# Fitting a nanobody to a Gnk2-homologous domain

How does a binder grip a surface rich in serine, threonine, asparagine and alanine? Small side chains offer little to hold, and polar groups that give up water need new hydrogen-bond partners. That is the problem at this site, which spans helices, loops and a strand in the Gnk2-homologous domain of cysteine-rich receptor-like protein kinase 10 from Arabidopsis thaliana.

Target sequence: TYVYHTCQNTANYTSNSTYNNNLKTLLASLSSRNASYSTGFQNATVGQAPDRVTGLFNCRGDVSTEVCRRCVSFAVNDTLTRCPNQKEATLYYDECVLRYSNQNI

Starting nanobody: EVQLLESGGGEVQPGGSLRLSCAASGFTISEENMSWYRQAPGKQREWVSTILFTGFPFYAESVKGRFTISRDNAKNTLYLQMSSLRAEDTAVYYCAKLLLASGNNGTVSFSWGQGTLVTVKP

The two are predicted to dock like this:
Amino acid sequence: TYVYHTCQNTANYTSNSTYNNNLKTLLASLSSRNASYSTGFQNATVGQAPDRVTGLFNCRGDVSTEVCRRCVSFAVNDTLTRCPNQKEATLYYDECVLRYSNQNI
Amino acid sequence: EVQLLESGGGEVQPGGSLRLSCAASGFTISEENMSWYRQAPGKQREWVSTILFTGFPFYAESVKGRFTISRDNAKNTLYLQMSSLRAEDTAVYYCAKLLLASGNNGTVSFSWGQGTLVTVKP
Repeated sequence: TYVYHTCQNTANYTSNSTYNNNLKTLLASLSSRNASYSTGFQNATVGQAPDRVTGLFNCRGDVSTEVCRRCVSFAVNDTLTRCPNQKEATLYYDECVLRYSNQNI
Repeated sequence: EVQLLESGGGEVQPGGSLRLSCAASGFTISEENMSWYRQAPGKQREWVSTILFTGFPFYAESVKGRFTISRDNAKNTLYLQMSSLRAEDTAVYYCAKLLLASGNNGTVSFSWGQGTLVTVKP
């Protein structure tokens, strides 16, 4: 599936941080089998301040549940390669958007 | 019903190796995101590693390069291969199936196993 992405270089975290652990748990949760692919929107929050991470995905309204799930799966695998060590990022794909932040979103 | 049964814990010398197993029933592990957590005495439960349903692994930095998460889909079993063990790895290790709270604001929760104790002798 063709995709494009942008990173939001607003804040960084270190690899050995609680934030990094929470981000990886968040990414796993957004790609869960039971996430809301049929509605095309799911959010999640992991951790407590100051290490809280919030994230979401949004799929185009005209794609199937299966296309949405595939897009989100790909985005989760792709995130840390495209935007390493960023506390905030938004990754845009033709079928979906994946976003996470240390701010409430 | 979902069940997770950990085994393989024990006593080991520093630098040693152990492989933990988590036999899953009531669901298919290859379709889920599965995690290992650990809890040392007097500490909060901390994340160790997750394997995504795609097979992609994540690791806490404290264990990266020493631990390997894997699964055997035919046996419906999750593994954690631990090597270069250190005293700070002493903990009860838990297998977890990662869940998303249905209908809520996406609060993350888990189905937990009973745990298996790993003791690294000083």

All structures and outcomes here are computed, not measured. Each design adds substitutions to the template, the best design so far. Numbering runs sequentially along each chain, without an antibody scheme, and residues belong to the nanobody unless marked as the target's.

## Design 1: E31D and F58L

Problem: Would this variant be preferred over the starting template?

Solution: No, the template is predicted to be probably the better binder. D31 stays against target R33 but lacks glutamate's salt bridge, while L58 trades target K24 for target N77. Either loss could matter.

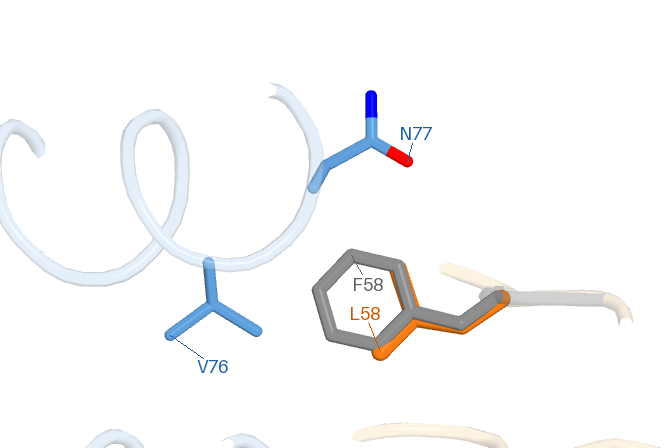
F58L near target V76 and N77, with the old binder overlaid on the new pose, the old side chain gray, the new one orange and target residues blue. Each close-up shows one of several predicted models, with close polar atoms joined by dashes; the discussion ignores those that don't recur across predictions.

## Design 2: E31R, L98V, L100N and F110N

Problem: What is the binding verdict on these substitutions?

Solution: Indifferent, with no real change predicted. R31 puts a like charge beside target R33, and N100 loses leucine's contacts with target N34, A35 and Q42. However, the pose shifts, V98 adds target S29, and N110 hydrogen-bonds to target T25, perhaps compensating.

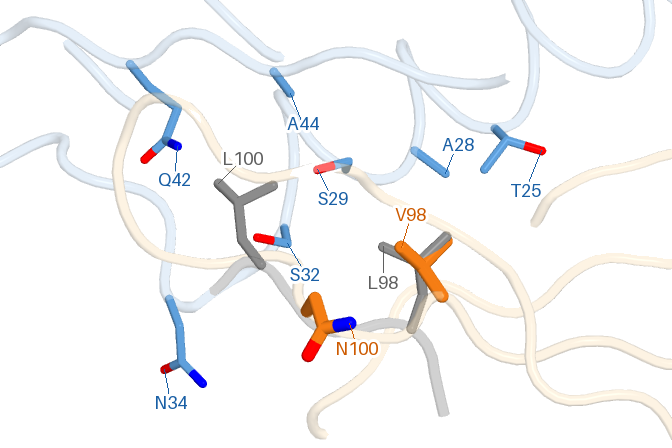
L100N and L98V near target A28, S29, N34 and Q42.

## Design 3: L98H

Problem: Does binding go up, go down or stay flat after L98H?

Solution: Predicted binding goes far down. L98, in the CDR3 loop, rests against target A28 on a helix, and with histidine the nanobody cannot be reliably placed. A polar ring plausibly suits that methyl group poorly.

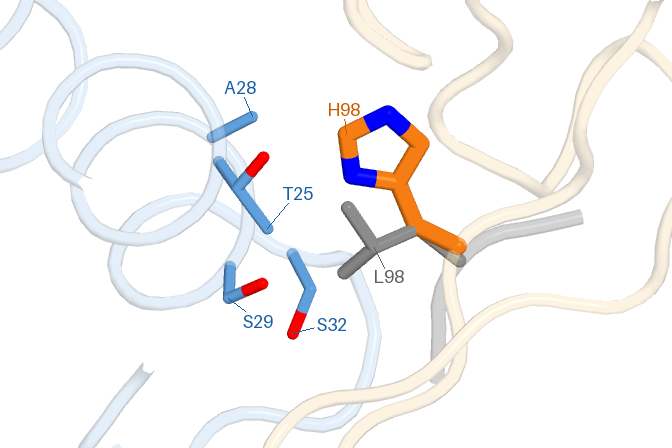
L98H near target T25, A28, S29 and S32.

## Design 4: N105S and F110Q

Problem: Does this pair strengthen binding?

Solution: No, modelled binding gets weaker. Q110 largely gives up phenylalanine's contact with target T25, while position 105 only grazes target N43 before and after. L100 also loses its backbone hydrogen bond to target N34. Neither substitution can be blamed alone.

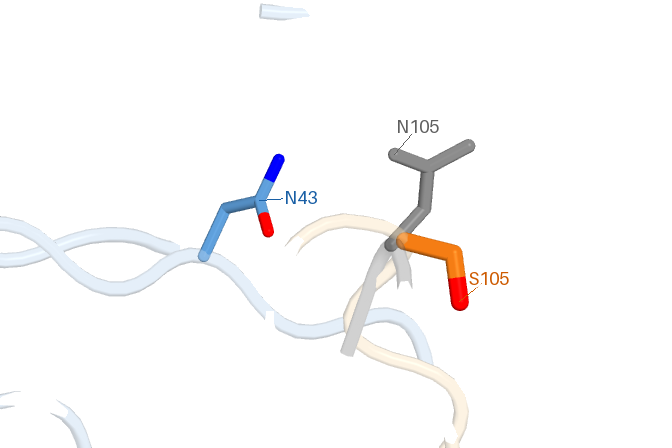
N105S beside target N43.

## Design 5: L100S

Problem: Does L100S make a better binder?

Solution: No, it is predicted to make a worse one. Serine touches target N34 but loses the backbone hydrogen bond there, along with leucine's contacts with target A35 and Q42. V108 also loses its hold, suggesting that leucine helps seat CDR3 in this pose.

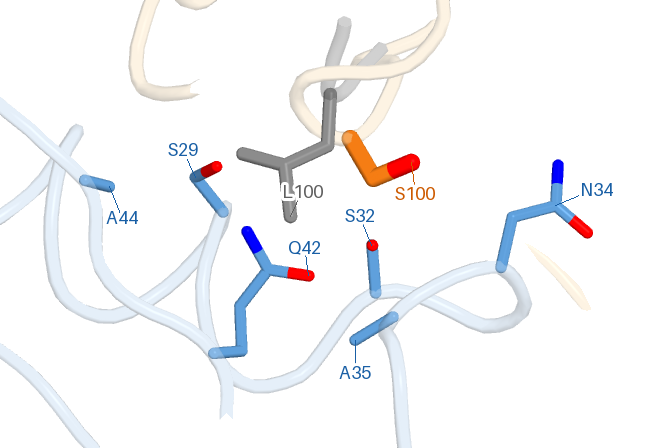
L100S near target N34, A35 and Q42.

## Design 6: F58W and L98E

Problem: Is this pair expected to increase affinity?

Solution: No, a decrease is expected. W58 extends from target K24 across a patch including target L27, V76 and L80, and E98 leaves target A28 to hydrogen-bond with target S29. The cost of burying a carboxylate, or the loss of E31's salt bridge, may outweigh these gains.

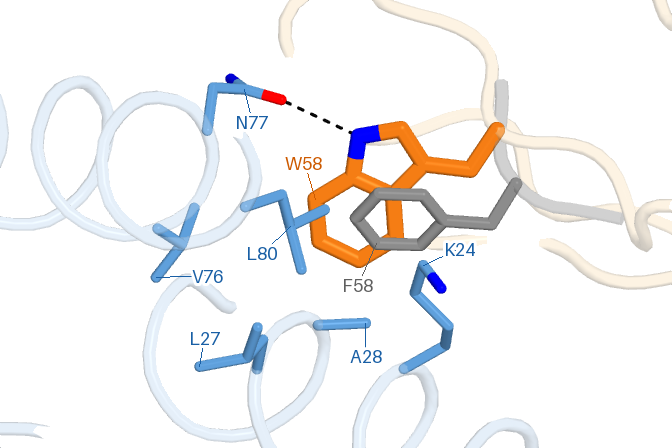
F58W near target K24, L27, V76, N77 and L80.

## Design 7: V108K

Problem: Would V108K be preferred over the template?

Solution: No, the template is predicted to bind far better. Valine sits against target S29 and V46, and lysine leaves no dependable model of the complex. A long, charged side chain probably suits this partly nonpolar spot badly.

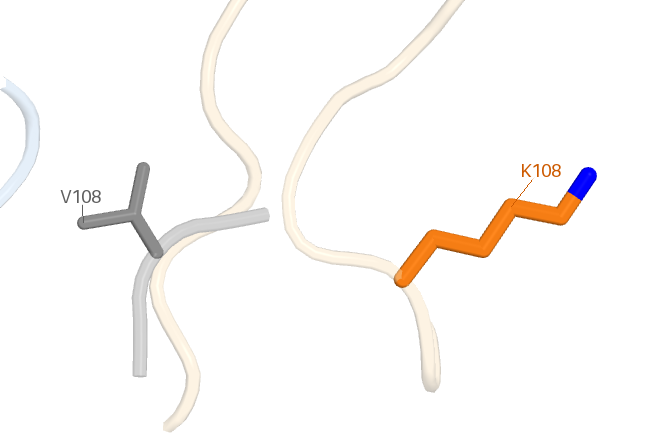
V108K, with the old binder overlaid on the new pose.

## Design 8: F58D and V108Y

Problem: What is the verdict on this pair?

Solution: Unfavorable, with much weaker predicted binding. The template has F58 against target K24 and V108 against target S29 and V46, but the variant's placement is too uncertain to interpret. Charge at 58 or bulk at 108 could be responsible.

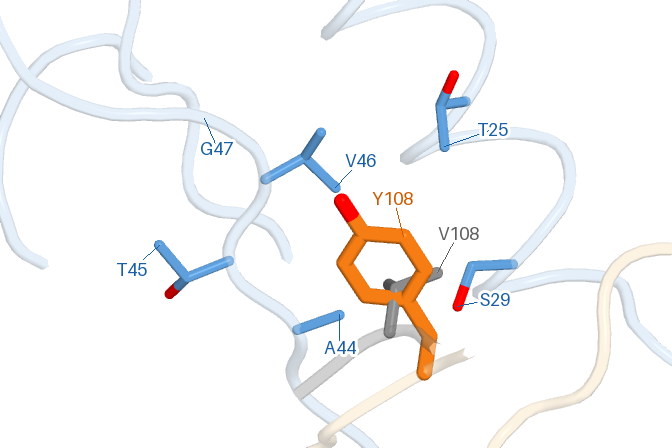
V108Y near target S29, T45 and V46.

## Design 9: L100I

Problem: Up, down or flat after L100I?

Solution: Slightly up, in the prediction. Isoleucine keeps the backbone hydrogen bond to target N34 and the contact with target Q42, while exchanging target A35 for target S29 and A44. Branching nearer the backbone may fit these small neighbors better. This becomes the template.

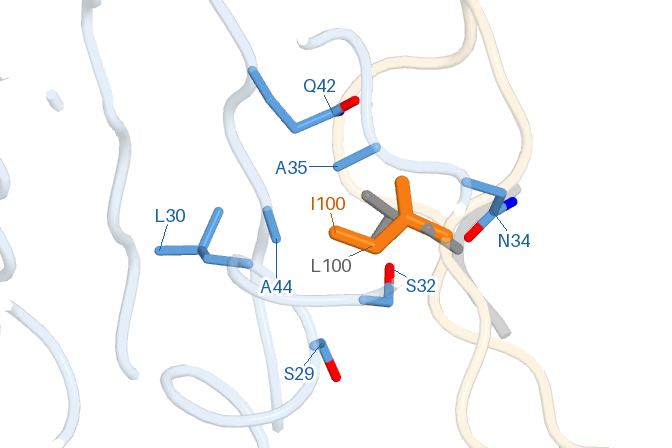
L100I near target S29, N34, Q42 and A44.

## Design 10: L52H and N105S

Problem: Do these substitutions strengthen binding?

Solution: No, computed binding gets far weaker. H52 abandons leucine's contact with target A28 for target S31 and S73, hydrogen-bonding to the former. Position 105 still only brushes target N43. Lost nonpolar contact is a plausible cause, though N105S is never tested alone.

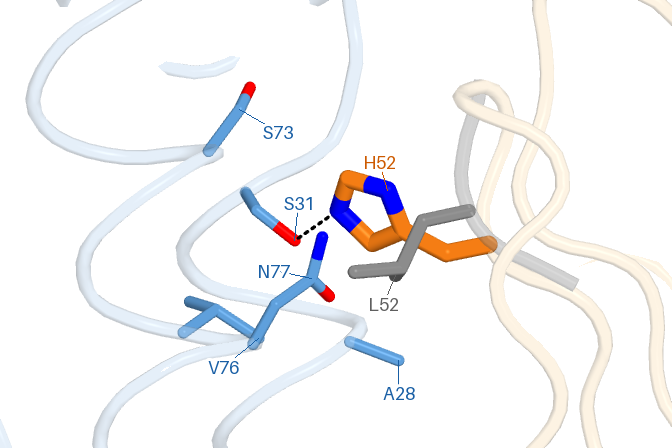
L52H near target A28, S31 and S73.

## Design 11: V108I

Problem: Does V108I make this a better binder?

Solution: No, it is predicted to be about the same. Isoleucine meets target S29 and V46 just as valine does, so the extra carbon appears tolerated without adding grip. The template keeps valine.

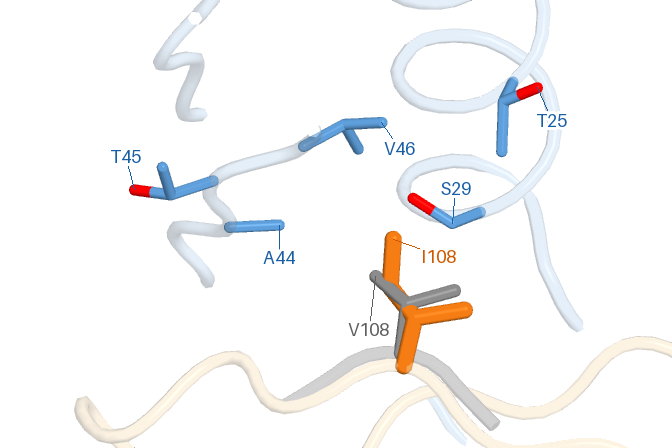
V108I near target S29 and V46.

## Design 12: T54Q and L99Y

Problem: Is affinity expected to rise with this pair?

Solution: No, little change is expected. Q54 turns a glancing contact with target S73 into a hydrogen bond, while Y99, like leucine, only skims target N34. A bond at the rim may simply replace one with water.

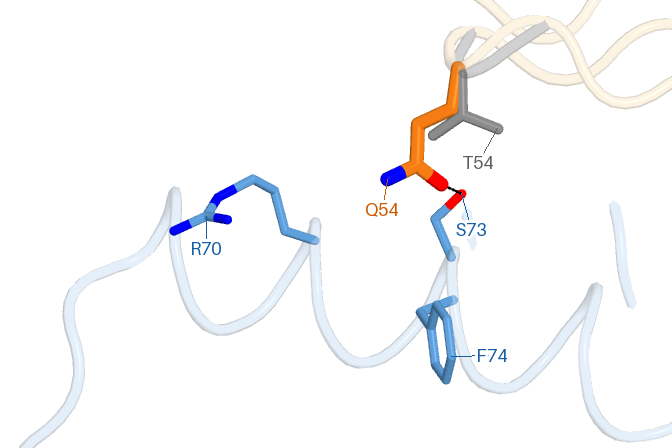
T54Q near target R70, S73 and F74.

## Design 13: E31D and F53L

Problem: Would this variant be preferred over the template?

Solution: Yes, it is predicted to bind better. Position 53 moves from target R69 and S73 to target R33, which D31 still touches without a salt bridge. Y59 gains a backbone hydrogen bond to target K24. Leucine may suit arginine's hydrocarbon stem, but the gain belongs to the pair, and both join the template.

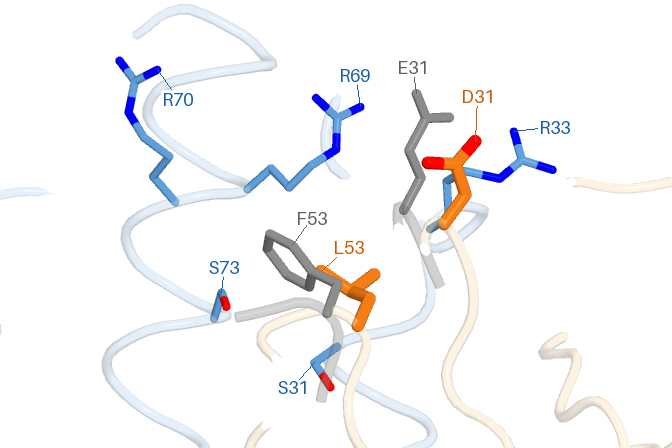
F53L and E31D near target R33, R69 and S73.

## Design 14: F58M, L98S, L99Y and N105A

Problem: What is the binding verdict here?

Solution: Unfavorable, with far weaker modelled binding. S98 replaces leucine's packing against target A28 and S29 with a hydrogen bond to the latter. M58 swaps target L27 for target L80, A105 loses a backbone bond to target N43, and Y99 stays peripheral. Polarity at 98 is again a suspect.

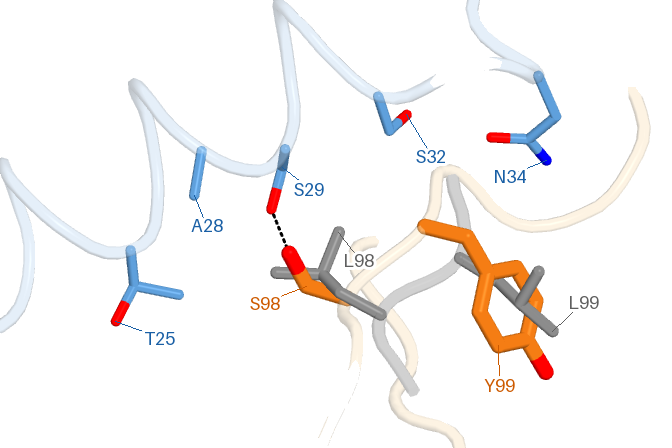
L98S and L99Y near target A28, S29, S32 and N34.

## Design 15: N105Y

Problem: Does binding rise, fall or hold after N105Y?

Solution: It is predicted to fall. Tyrosine keeps the backbone hydrogen bond to target N43 and adds packing there, so local contacts do not explain the drop. The cost may lie elsewhere: G103 loses its backbone bond to target Q42, and the salt bridge to target R33 passes from E32 to D31.

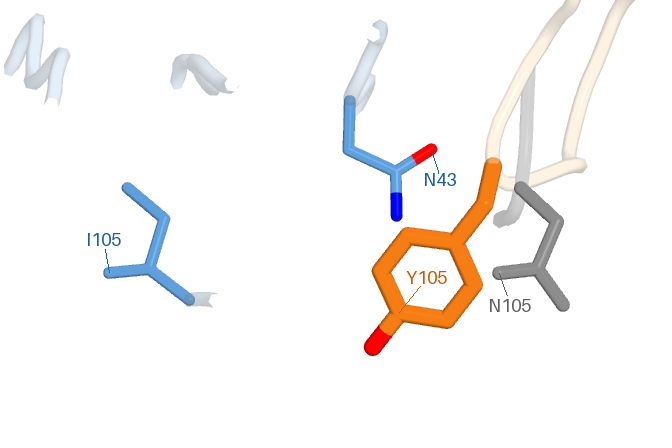
N105Y near target N43 and target I105.

## Design 16: N104P and N105Y

Problem: Does this combination strengthen binding?

Solution: No, predicted binding weakens. P104 stays against target F41 and makes backbone bonds with target Q42 and N43, while Y105 gives up its bond to target N43 and meets target F41. The salt bridge again passes from E32 to D31, which may contribute.

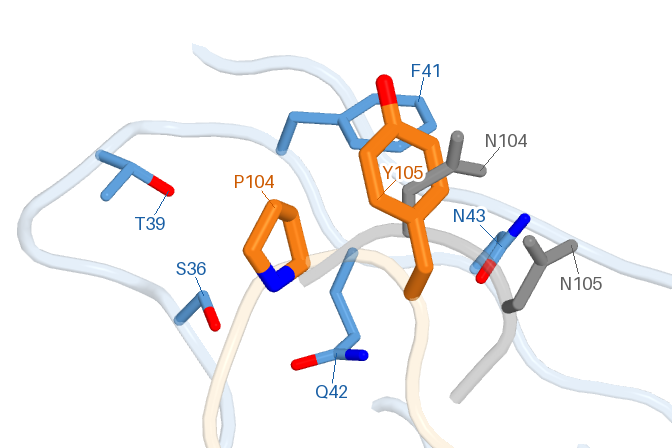
N104P and N105Y near target F41, Q42 and N43.

## Design 17: N33T, A101S, N104P and V108I

Problem: Do these substitutions make a better binder?

Solution: Yes, they are predicted to. S101 keeps the backbone bond to target Q42, and I108 stays against target S29. T33 loses hydrogen bonds to target A28 and S31, and P104 draws back from target F41 and N43. Meanwhile, S102 and N105 gain hydrogen bonds to target S36 and N43 respectively, suggesting a better-seated loop. No single substitution can take credit, and all enter the template.

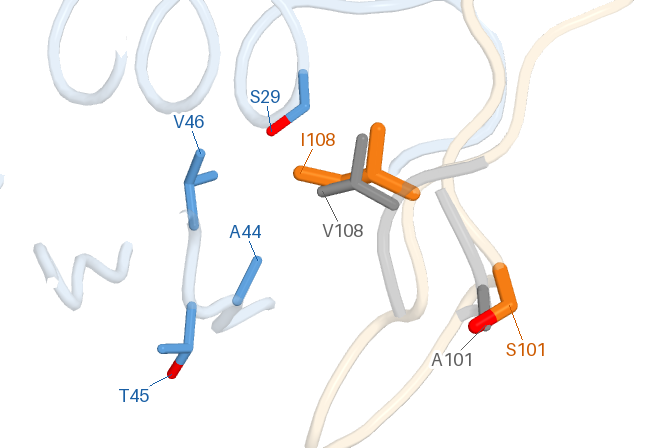
V108I and A101S with target S29, A44, T45 and V46.

## Design 18: L53I, T54L, L98N and P104I

Problem: Is this set expected to increase affinity?

Solution: No, a large decrease is expected. L54 gains target R70, S73 and F74, and I104 reaches target F41. But I53 loses target S32, and N98 trades packing against target S29 for a backbone bond to target S32. E32's salt bridge and L52's contact with target A28 also disappear. The new outer contacts apparently cannot repay these losses.

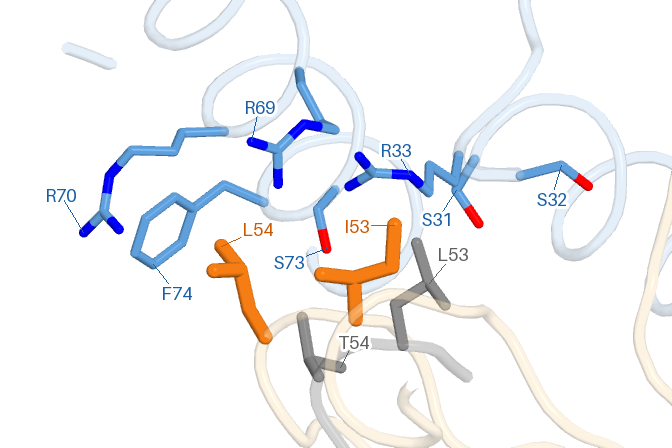
L53I and T54L near target R33, R70, S73 and F74.

## Design 19: T54S, S102A, P104S and N105Y

Problem: Would this variant be preferred over the template?

Solution: No, neither is predicted to bind better. A102 loses the hydrogen bond to target S36, and Y105 keeps only its backbone bond to target N43. New backbone bonds from S104 and G106 to target N43 may compensate, while position 54 remains at the fringe.

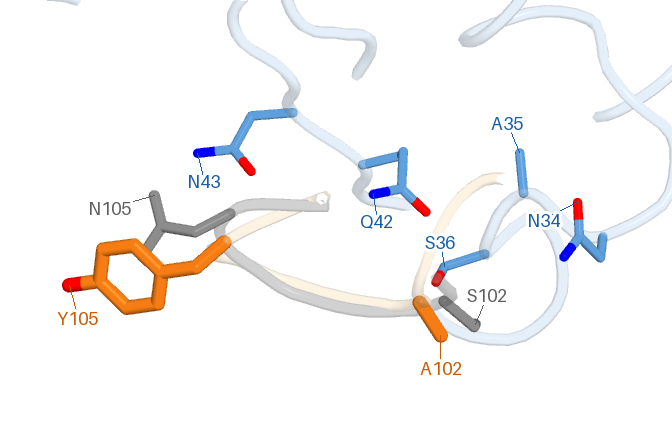
S102A and N105Y near target S36, Q42 and N43.

## What this target wants from a binder

Design 17 is the best overall and is predicted to bind far better than the start. It carries E31D, N33T, F53L, L100I, A101S, N104P and V108I.

Final sequence: EVQLLESGGGEVQPGGSLRLSCAASGFTISDETMSWYRQAPGKQREWVSTILLTGFPFYAESVKGRFTISRDNAKNTLYLQMSSLRAEDTAVYYCAKLLISSGPNGTISFSWGQGTLVTVKP

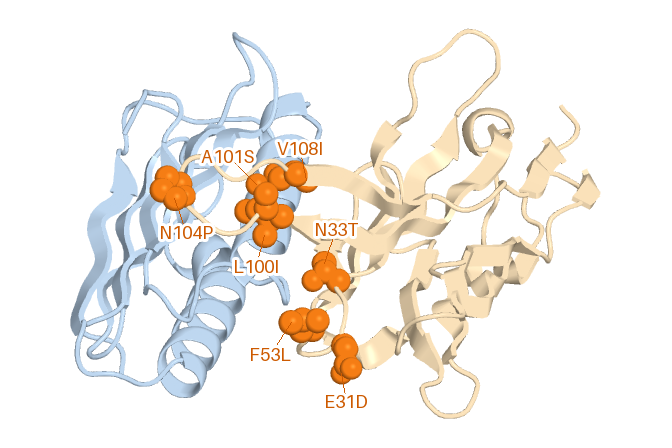
The whole final complex, with the target pale blue, the binder pale orange and side chains that differ from the start as orange spheres.

The predictions favor aliphatic side chains at 98, 100 and 108, gathered around target S29. Leucine suits 98, isoleucine has a slight edge over leucine at 100, and valine or isoleucine serves at 108. Nearby, the best design keeps L52 against target A28 and the aromatic W47, F56 and F58 against the target's helices, although none of these is tested alone.

Polar contacts surround this core. E32 forms a salt bridge with target R33, which L53 also touches. Farther along, CDR3 hydrogen-bonds to target S36, Q42 and N43, largely through its backbone, helped by the small polar side chains of S102 and N105.

The predictions argue most clearly against histidine at 98, lysine at 108 and serine at 100. Every design with a polar residue at 98 fares worse, though most carry other changes. Context matters elsewhere: tyrosine at 105 is unfavorable alone but tolerated in one combination, and asparagine at 100 is tolerated alongside other substitutions in a shifted pose. Overall, the models favor preserving the nonpolar core over adding contacts at its expense.